The target was an acyl-CoA thioester hydrolase from Fibrobacteraceae. Its binding site consisted of an exposed β-strand, the loops at either end, and a neighbouring helix and loop.

Target sequence: MNQEMKYSPIEHTAHIEVRYAETDAMAIVHHSVYAIWFEQARTEIFRNNGVPFDAFEAEGYHSPLLSIESQFMKPCRYGEVVDVHLKLAQVDRLRFAFFYEIRVNGELRTTGKTTHIFTMHDKPCRRAPEAFLKAFFSDAV

Starting minibinder, 63 residues: MSLLDKMYNIADEIIRKKGGDYNVRMMYDYDKPHEFTFEFDGKLYVIYMDDDGDYVVETYDLN

Backbone model:
Amino acid sequence: MNQEMKYSPIEHTAHIEVRYAETDAMAIVHHSVYAIWFEQARTEIFRNNGVPFDAFEAEGYHSPLLSIESQFMKPCRYGEVVDVHLKLAQVDRLRFAFFYEIRVNGELRTTGKTTHIFTMHDKPCRRAPEAFLKAFFSDAV
Amino acid sequence: MSLLDKMYNIADEIIRKKGGDYNVRMMYDYDKPHEFTFEFDGKLYVIYMDDDGDYVVETYDLN
Repeated sequence: MNQEMKYSPIEHTAHIEVRYAETDAMAIVHHSVYAIWFEQARTEIFRNNGVPFDAFEAEGYHSPLLSIESQFMKPCRYGEVVDVHLKLAQVDRLRFAFFYEIRVNGELRTTGKTTHIFTMHDKPCRRAPEAFLKAFFSDAV
Repeated sequence: MSLLDKMYNIADEIIRKKGGDYNVRMMYDYDKPHEFTFEFDGKLYVIYMDDDGDYVVETYDLN
């Protein structure tokens, strides 16, 4: 089977002010913080497109994280506003991925990727939920 | 503190001790929850917990 990823045309940018507690003594953001920013961007894109996570969870769906990777190129610092740009693709029948670009005043600082799977009652789904596909991939017809 | 957060902290300490170049790639696979990998300054680092519960750091040169 061809494993080319199918990208959604739906994108999002989260705008996050760096907090003092997220930084070290040199005002540089800890690497562990970026995963929290990635999660915020994911939460926003789902909510803004009519498929908030709590609605999926009420039906028994969960979306566990399978992997996270980041390329840290330049630091983010206290006092900056980071723009977390997010897009997503369906990797295959079961898996999807998010791709992140973090910019400050247009300058790229970090890229990231998270990979996910849908489960129903703690077992991998045979297919992604229809609401997810409709929200992000319906124009592929 | 989560295991992933602890591994981020170990990686940050190594990077800081080597003079603080920020350019680093970090990777974690939840199917291998006891392993964390980062690439920094031409080297691949693998952090993992051994059978005794101790953290081990192995380092490999990248070609």

The binder's first strand paired with the target's backbone from Leu66 to Phe72, while its first helix lay against target His31 and Ser32. All structures and effects on binding here were computed predictions, not measurements. Each round made swaps in the best design so far, called the reference.

## Round 1: A11M + Y28W

A11M + Y28W appeared beneficial to predicted binding and became the reference. In the binder's helix, Met11 reached target His31, which alanine had not. On the strand, Trp28 kept tyrosine's backbone hydrogen bond and packing with target Ile68 and spread onto target Leu65 and Ser67, displacing binder Tyr30's contacts there. Either larger side chain may have helped by burying more surface.

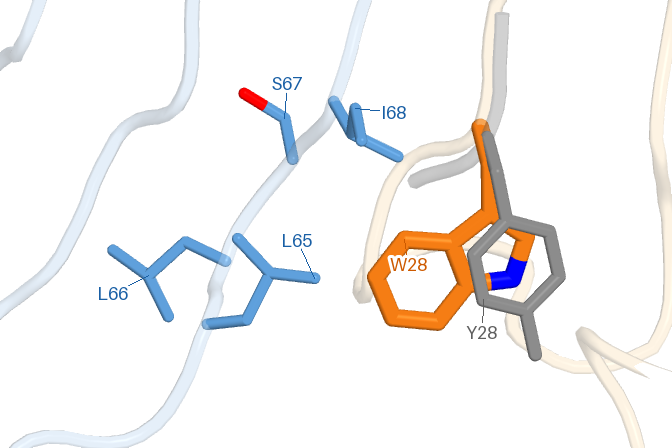
Y28W beside target Leu65 to Ile68, with the old side chain gray, the new one orange and target residues blue. In every panel, a dashed line is a polar contact in that particular model; the text goes by what most predictions agree on, which may be fewer bonds.

## Round 2: N23G + M27K + D29S

With N23G + M27K + D29S, modelled binding held, and the reference stayed. Along the binder's strand, Gly23 gained a backbone hydrogen bond to target Phe72, while Lys27 and Ser29 still met target Glu69 and Ser67. Binder Tyr22 lost its hydrogen bond to target His31, perhaps offsetting the gain.

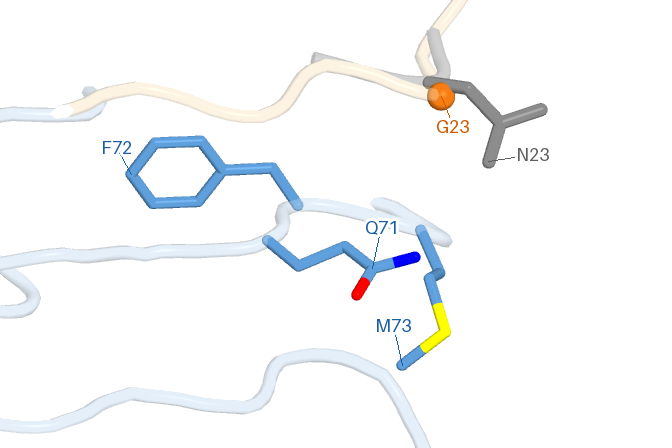
N23G beside target Gln71, Phe72 and Met73.

## Round 3: I15S + W28Y

The binder carrying I15S + W28Y was predicted to bind more loosely and was dropped. Helix position 15 only grazed target His31 either way. Tyr28 gave up tryptophan's packing on target Leu65 and Ser67, although binder Tyr30 recovered those contacts. Together with round 1, this suggested that the broader ring suited the patch.

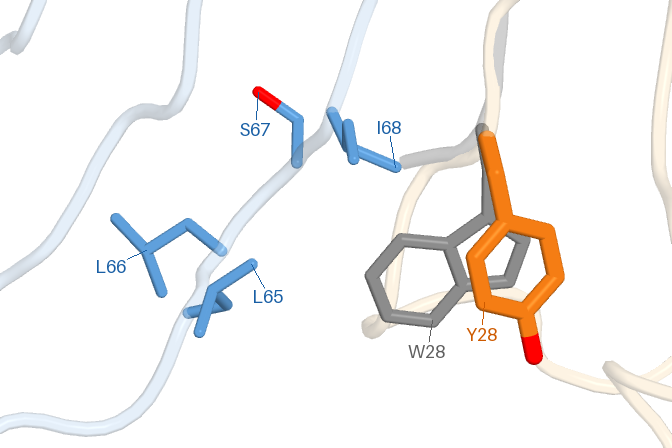
W28Y against target Leu65 to Ile68.

## Round 4: N23D + V24T + R25Y

The computed call for N23D + V24T + R25Y was a large loss, with no reliable bound structure. In the reference's strand, Val24 had packed against target Phe72, and Arg25 had formed a salt bridge with target Glu69. Adding polarity beside the aromatic ring and removing the charge pair were both plausible costs.

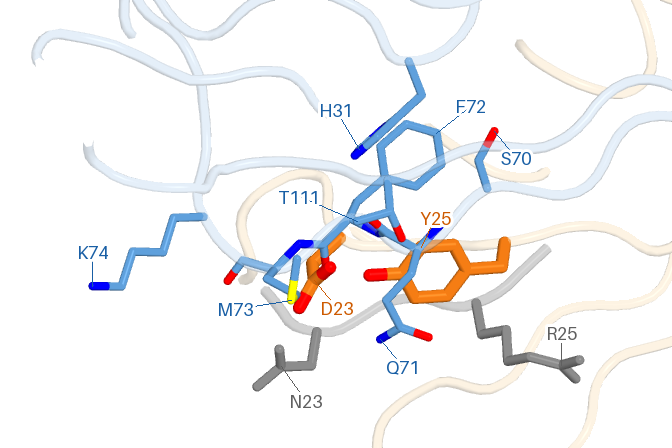
N23D and R25Y laid onto the earlier pose, near target His31 and Ser70 to Lys74.

## Round 5: D12H + V24Y + M26Q + M27N

D12H + V24Y + M26Q + M27N appeared severely detrimental to predicted binding, and the binder could not be placed with confidence. Its Asp12 had hydrogen-bonded to target His31, while its Val24 and Met26 had covered target Phe72. Bulky tyrosine and polar glutamine may have fitted that hydrophobic spot poorly.

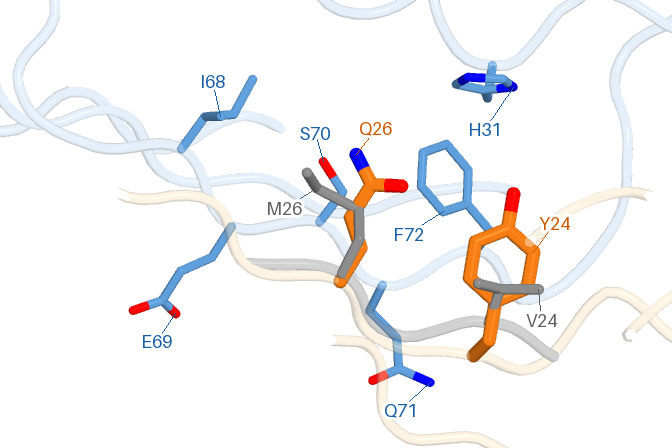
M26Q and V24Y near target His31 and Ile68 to Phe72.

## Round 6: Y8R + D12I + I15M + R16K

Modelled binding worsened with the helix swaps Y8R + D12I + I15M + R16K. Binder Met15 gained packing on target His31, but positions 8, 11 and 12 lost theirs, leaving Arg8 and Ile12 against target Ser32. Isoleucine could not reproduce aspartate's hydrogen bond, so a poorer hold on the histidine was a likely cause.

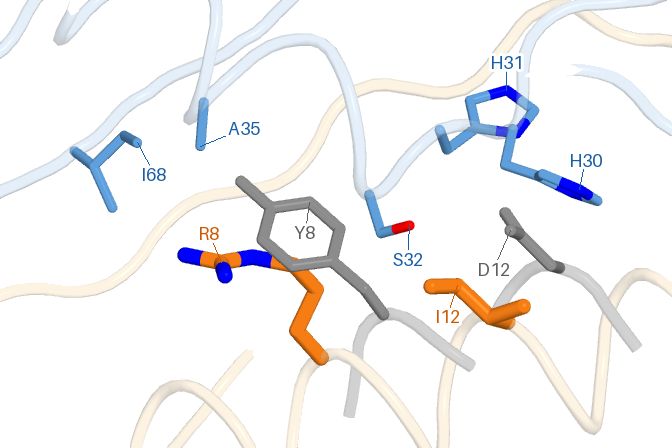
Y8R and D12I near target His30, His31 and Ser32.

## Round 7: R16L + Y22E

With R16L + Y22E, the binder was expected to bind far more loosely, and no dependable pose emerged. Its Arg16 had made no steady contact, but its loop residue Tyr22 had touched target His31 and Phe72 through Pro75. A charged glutamate was probably a poor substitute for that broad ring.

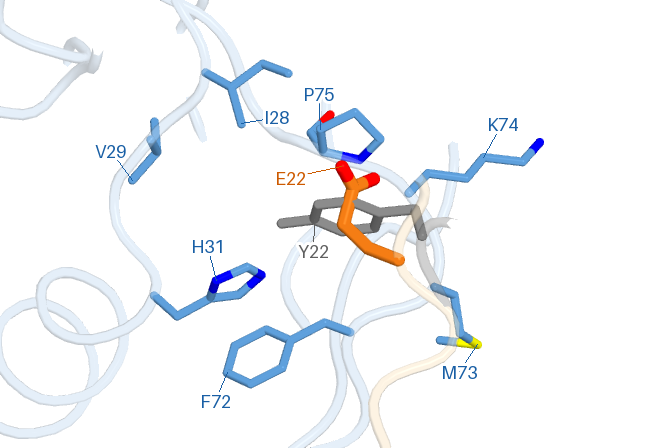
Y22E laid onto the earlier pose, near target His31 and Phe72 to Pro75.

## Round 8: G20N + M27K

The prediction for G20N + M27K was a gain, replacing the reference from round 1. Binder loop position 20 made no lasting contact before or after, and Lys27 rested on target Glu69 as methionine had. Opposite charges might have helped, but no salt bridge appeared and Lys27 had also featured in neutral round 2. The contacts left this gain unexplained.

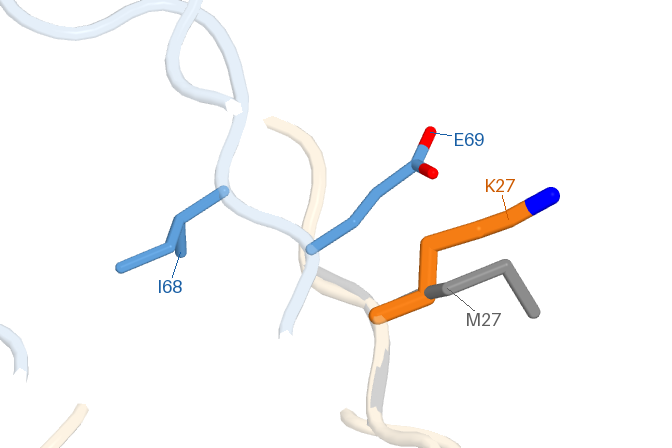
M27K beside target Ile68 and Glu69.

## Round 9: N9I + D21P

N9I + D21P appeared highly detrimental to modelled binding, leaving the pose uncertain. Neither Asn9 in the binder's helix nor Asp21 in its loop had steadily touched the target, so lost contacts could not account for the result.

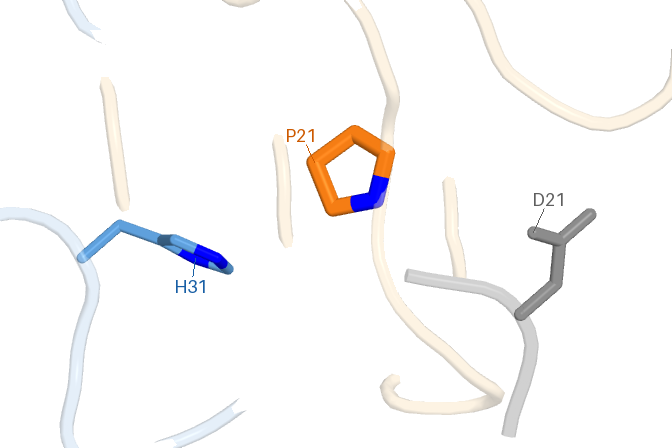
D21P laid onto the earlier pose, near target His31.

## Round 10: D12A + Y22F + N23F

Predicted binding fell sharply with D12A + Y22F + N23F, and no trustworthy complex emerged. Binder Asp12 and Tyr22 had both hydrogen-bonded to target His31, and their replacements lacked the polar groups to do so. Phe23 also added bulk where the binder's backbone paired with target Phe72. Any of these could have contributed.

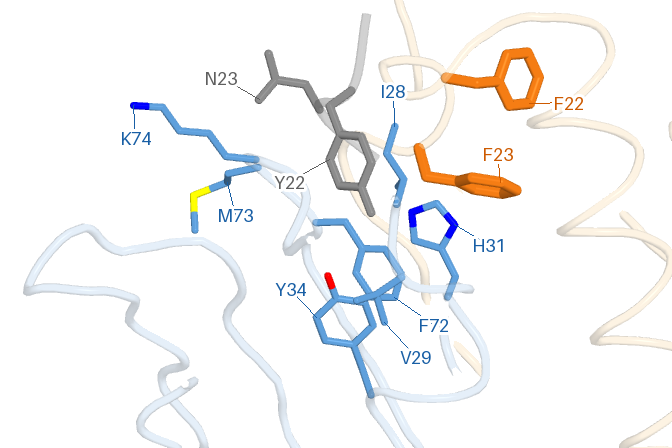
Y22F and N23F laid onto the earlier pose, near target His31, Phe72 and Met73.

## Round 11: Y8I + I15V

The binder with Y8I + I15V was predicted to bind more tightly and became the reference. Its Ile8 kept contact with target His31 and Ser32, and its Val15 settled against that histidine. Binder Leu4 reached target Ile68, while binder Asn9 and Asp12 gained hydrogen bonds to target Ser32 and His30, respectively. The smaller side chains may have let the helix sit closer.

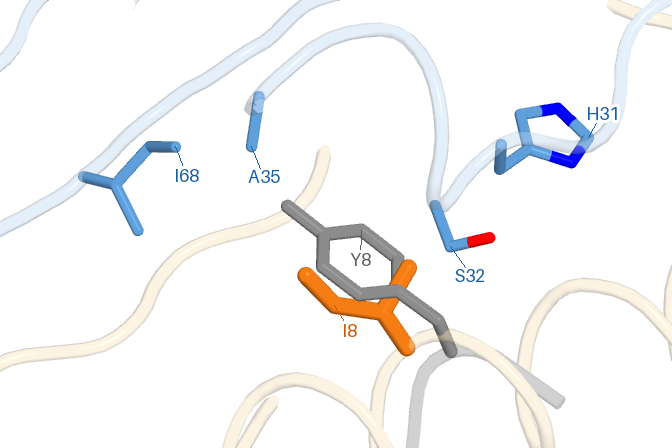
Y8I among target His31, Ser32, Ala35 and Ile68.

## Round 12: W28Q + Y30W

The computed verdict on W28Q + Y30W was a large loss, without a reliable pose. Binder Trp28 had covered target Leu65 through Ile68, while binder Tyr30 had paired with target Leu66 through its backbone. Glutamine probably covered this largely hydrophobic stretch poorly, though crowding from the new tryptophan was also possible.

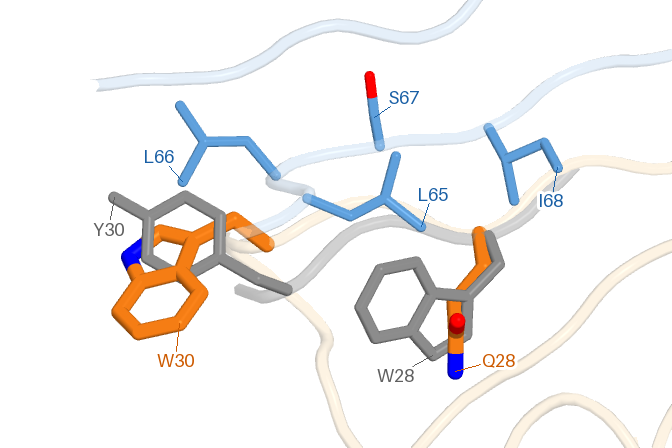
W28Q and Y30W beside target Leu65 to Ile68.

## Round 13: D21P + D29S + Y30A

D21P + D29S + Y30A appeared beneficial to computed binding, and all three swaps were kept. Binder Pro21 found target Ile28, Ser29 remained peripheral, and Ala30 preserved the backbone bond and packing with target Leu66 without a ring. Binder Arg16 gained hydrogen bonds to the backbone of target Ile28 and Val29. These additions apparently outweighed binder Val15 and Tyr22 losing their hold on target His31.

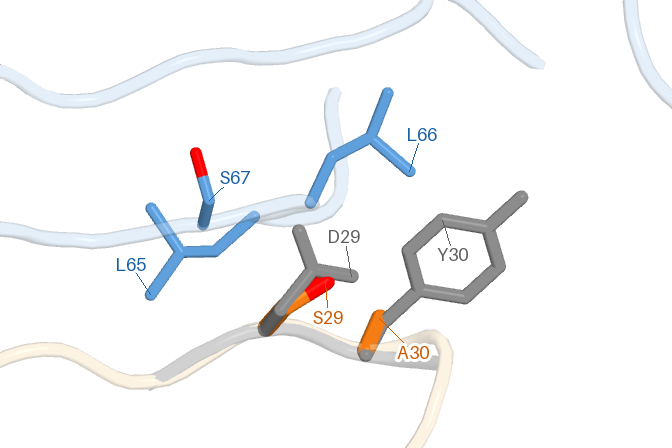
Y30A and D29S beside target Leu65, Leu66 and Ser67.

## Round 14: L4M + D12G + R16I + W28F

Modelled binding worsened greatly with L4M + D12G + R16I + W28F. Binder Gly12 lost the hydrogen bonds to target His30 and His31, and Ile16 lost arginine's backbone bonds and its salt bridge to target Asp24. Binder Phe28 no longer reached target Leu65 or Ser67, although Met4 picked up the leucine. Stripping the helix's polar anchors probably contributed.

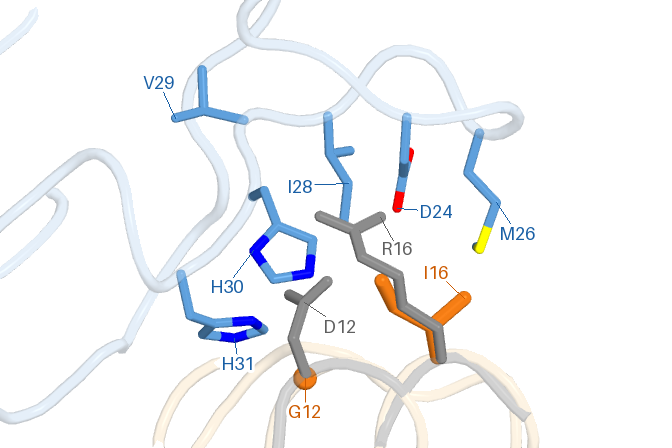
R16I and D12G near target Asp24, Ile28, His30 and His31.

## Round 15: D12E + R16D + K27R

With D12E + R16D + K27R, the binder was expected to bind more loosely. Its Glu12 kept aspartate's hydrogen bonds, and its Arg27 still lay against target Glu69. Binder Asp16, however, placed a negative charge beside target Asp24. Turning attraction into repulsion seemed the likeliest cost, though it was not tested alone.

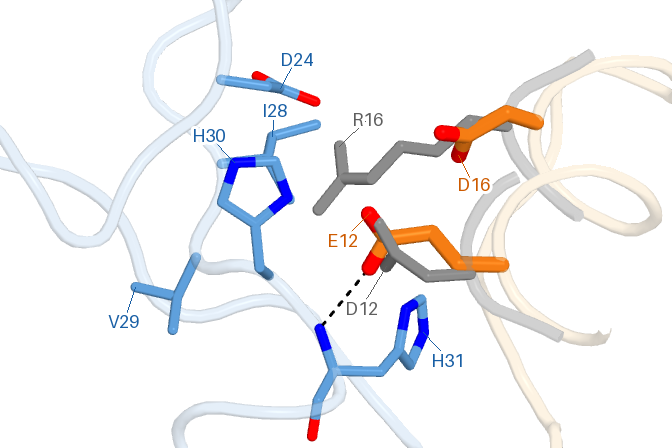
D12E and R16D near target Asp24, His30 and His31.

## Round 16: E13R + H34N

The prediction for E13R + H34N was essentially no change, so the reference stayed. Binder positions 13, in the helix, and 34, in a loop, had no steady target contact in either form, consistent with their tolerating even a charge reversal.

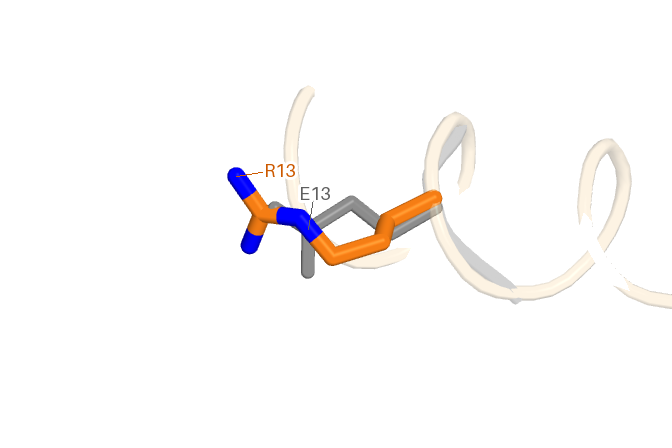
E13R, with no target residue close enough to draw.

## Round 17: I8L + Y22L

I8L + Y22L appeared strongly detrimental to predicted binding. Binder Leu8 kept target Ser32 but lost His31. Binder Tyr22 had packed against target Lys74 and Pro75 and hydrogen-bonded to target Arg77, whereas leucine merely brushed that region. Hydrophobicity without a matching shape seemed insufficient.

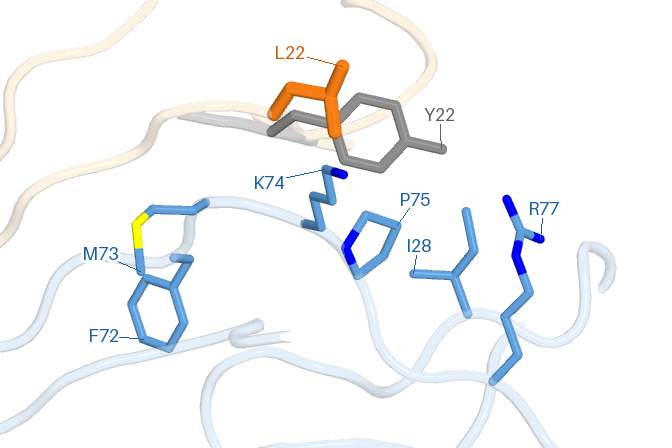
Y22L near target Phe72 to Pro75 and Arg77.

## Round 18: N23G + H34N + F40H + V56E

Computed binding improved with N23G + H34N + F40H + V56E, giving a new reference. Binder Gly23 retained the backbone bond to target Phe72, and neighbouring Tyr22 gained packing on target Met73. The other swaps, in a loop and the second and fourth strands, made no steady target contact. Since N23G and H34N had each appeared in neutral rounds, the source of the gain was unclear.

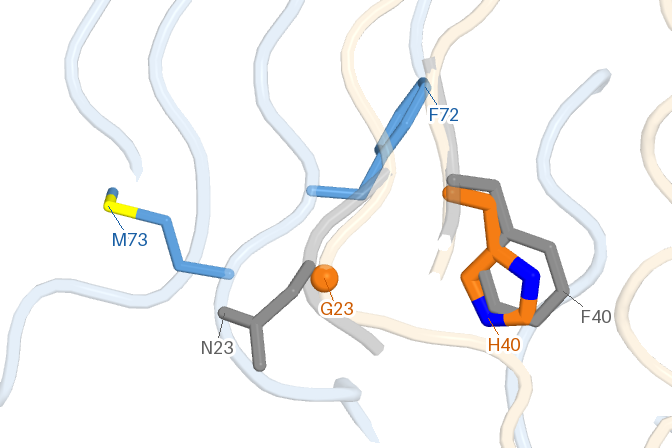
N23G and F40H, shown with target Phe72 and Met73.

## Round 19: M7Q + N9I

The modelled call for M7Q + N9I was a large loss, and neither helix swap was kept. The contacts offered no explanation: binder position 7 stayed off the target, and position 9 only skimmed target Ser32. N9I had also appeared in round 9's loss, making it a suspect, though it was never isolated.

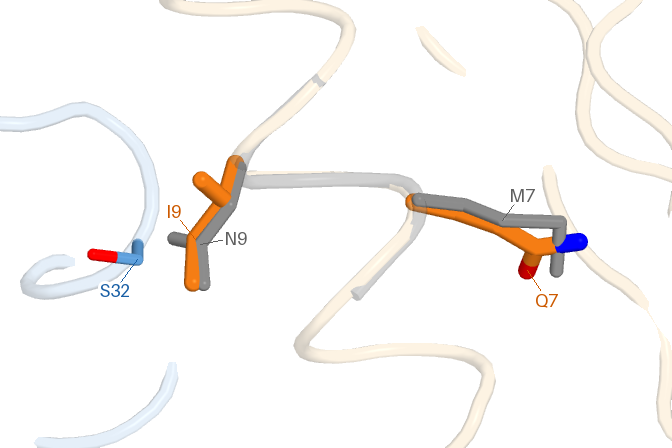
N9I and M7Q, shown with target Ser32.

## What the predictions favored

The best design came from round 18 and also carried the swaps of rounds 1, 8, 11 and 13. Its predicted binding was far better than the starting design's, with a confidently modelled interface.

Final sequence: MSLLDKMINIMDEIVRKKGNPYGVRMKWSADKPNEFTFEHDGKLYVIYMDDDGDYEVETYDLN

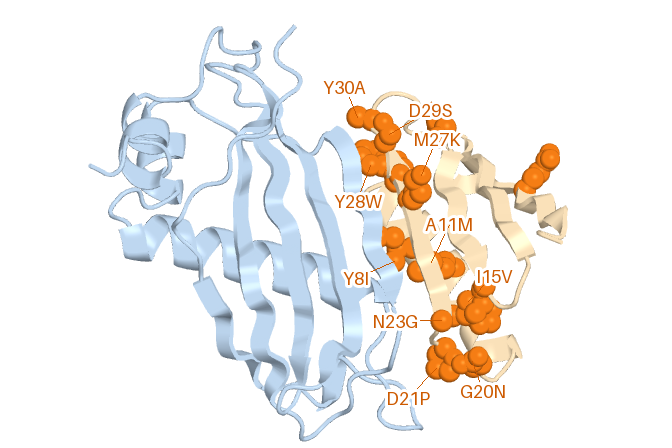
The final complex, with the target pale blue, the binder pale orange and side chains that differ from the start as orange spheres.

The predictions favored a binder paired to the target's strand through the backbone at positions 23, 24, 26, 28 and 30, with small residues sufficient at either end. Between them, hydrophobic Val24 and Met26 covered target Phe72, Lys27 met target Glu69, and broad Trp28 spanned target Leu65, Ser67 and Ile68. In the preceding loop, they favored Pro21 against target Ile28 and aromatic Tyr22 against target Met73 to Pro75.

On the binder's helix, they favored nonpolar Ile8 and Met11 around target His31, an acidic residue at 12 to hydrogen-bond with target His30 and His31, and Arg16 near target Asp24.

Because swaps always came in groups, the warnings are inferences. The predictions argued against shrinking binder Trp28, replacing Tyr22, removing the acid at 12, placing an acid at 16, making 24 or 26 polar, or putting isoleucine at 9.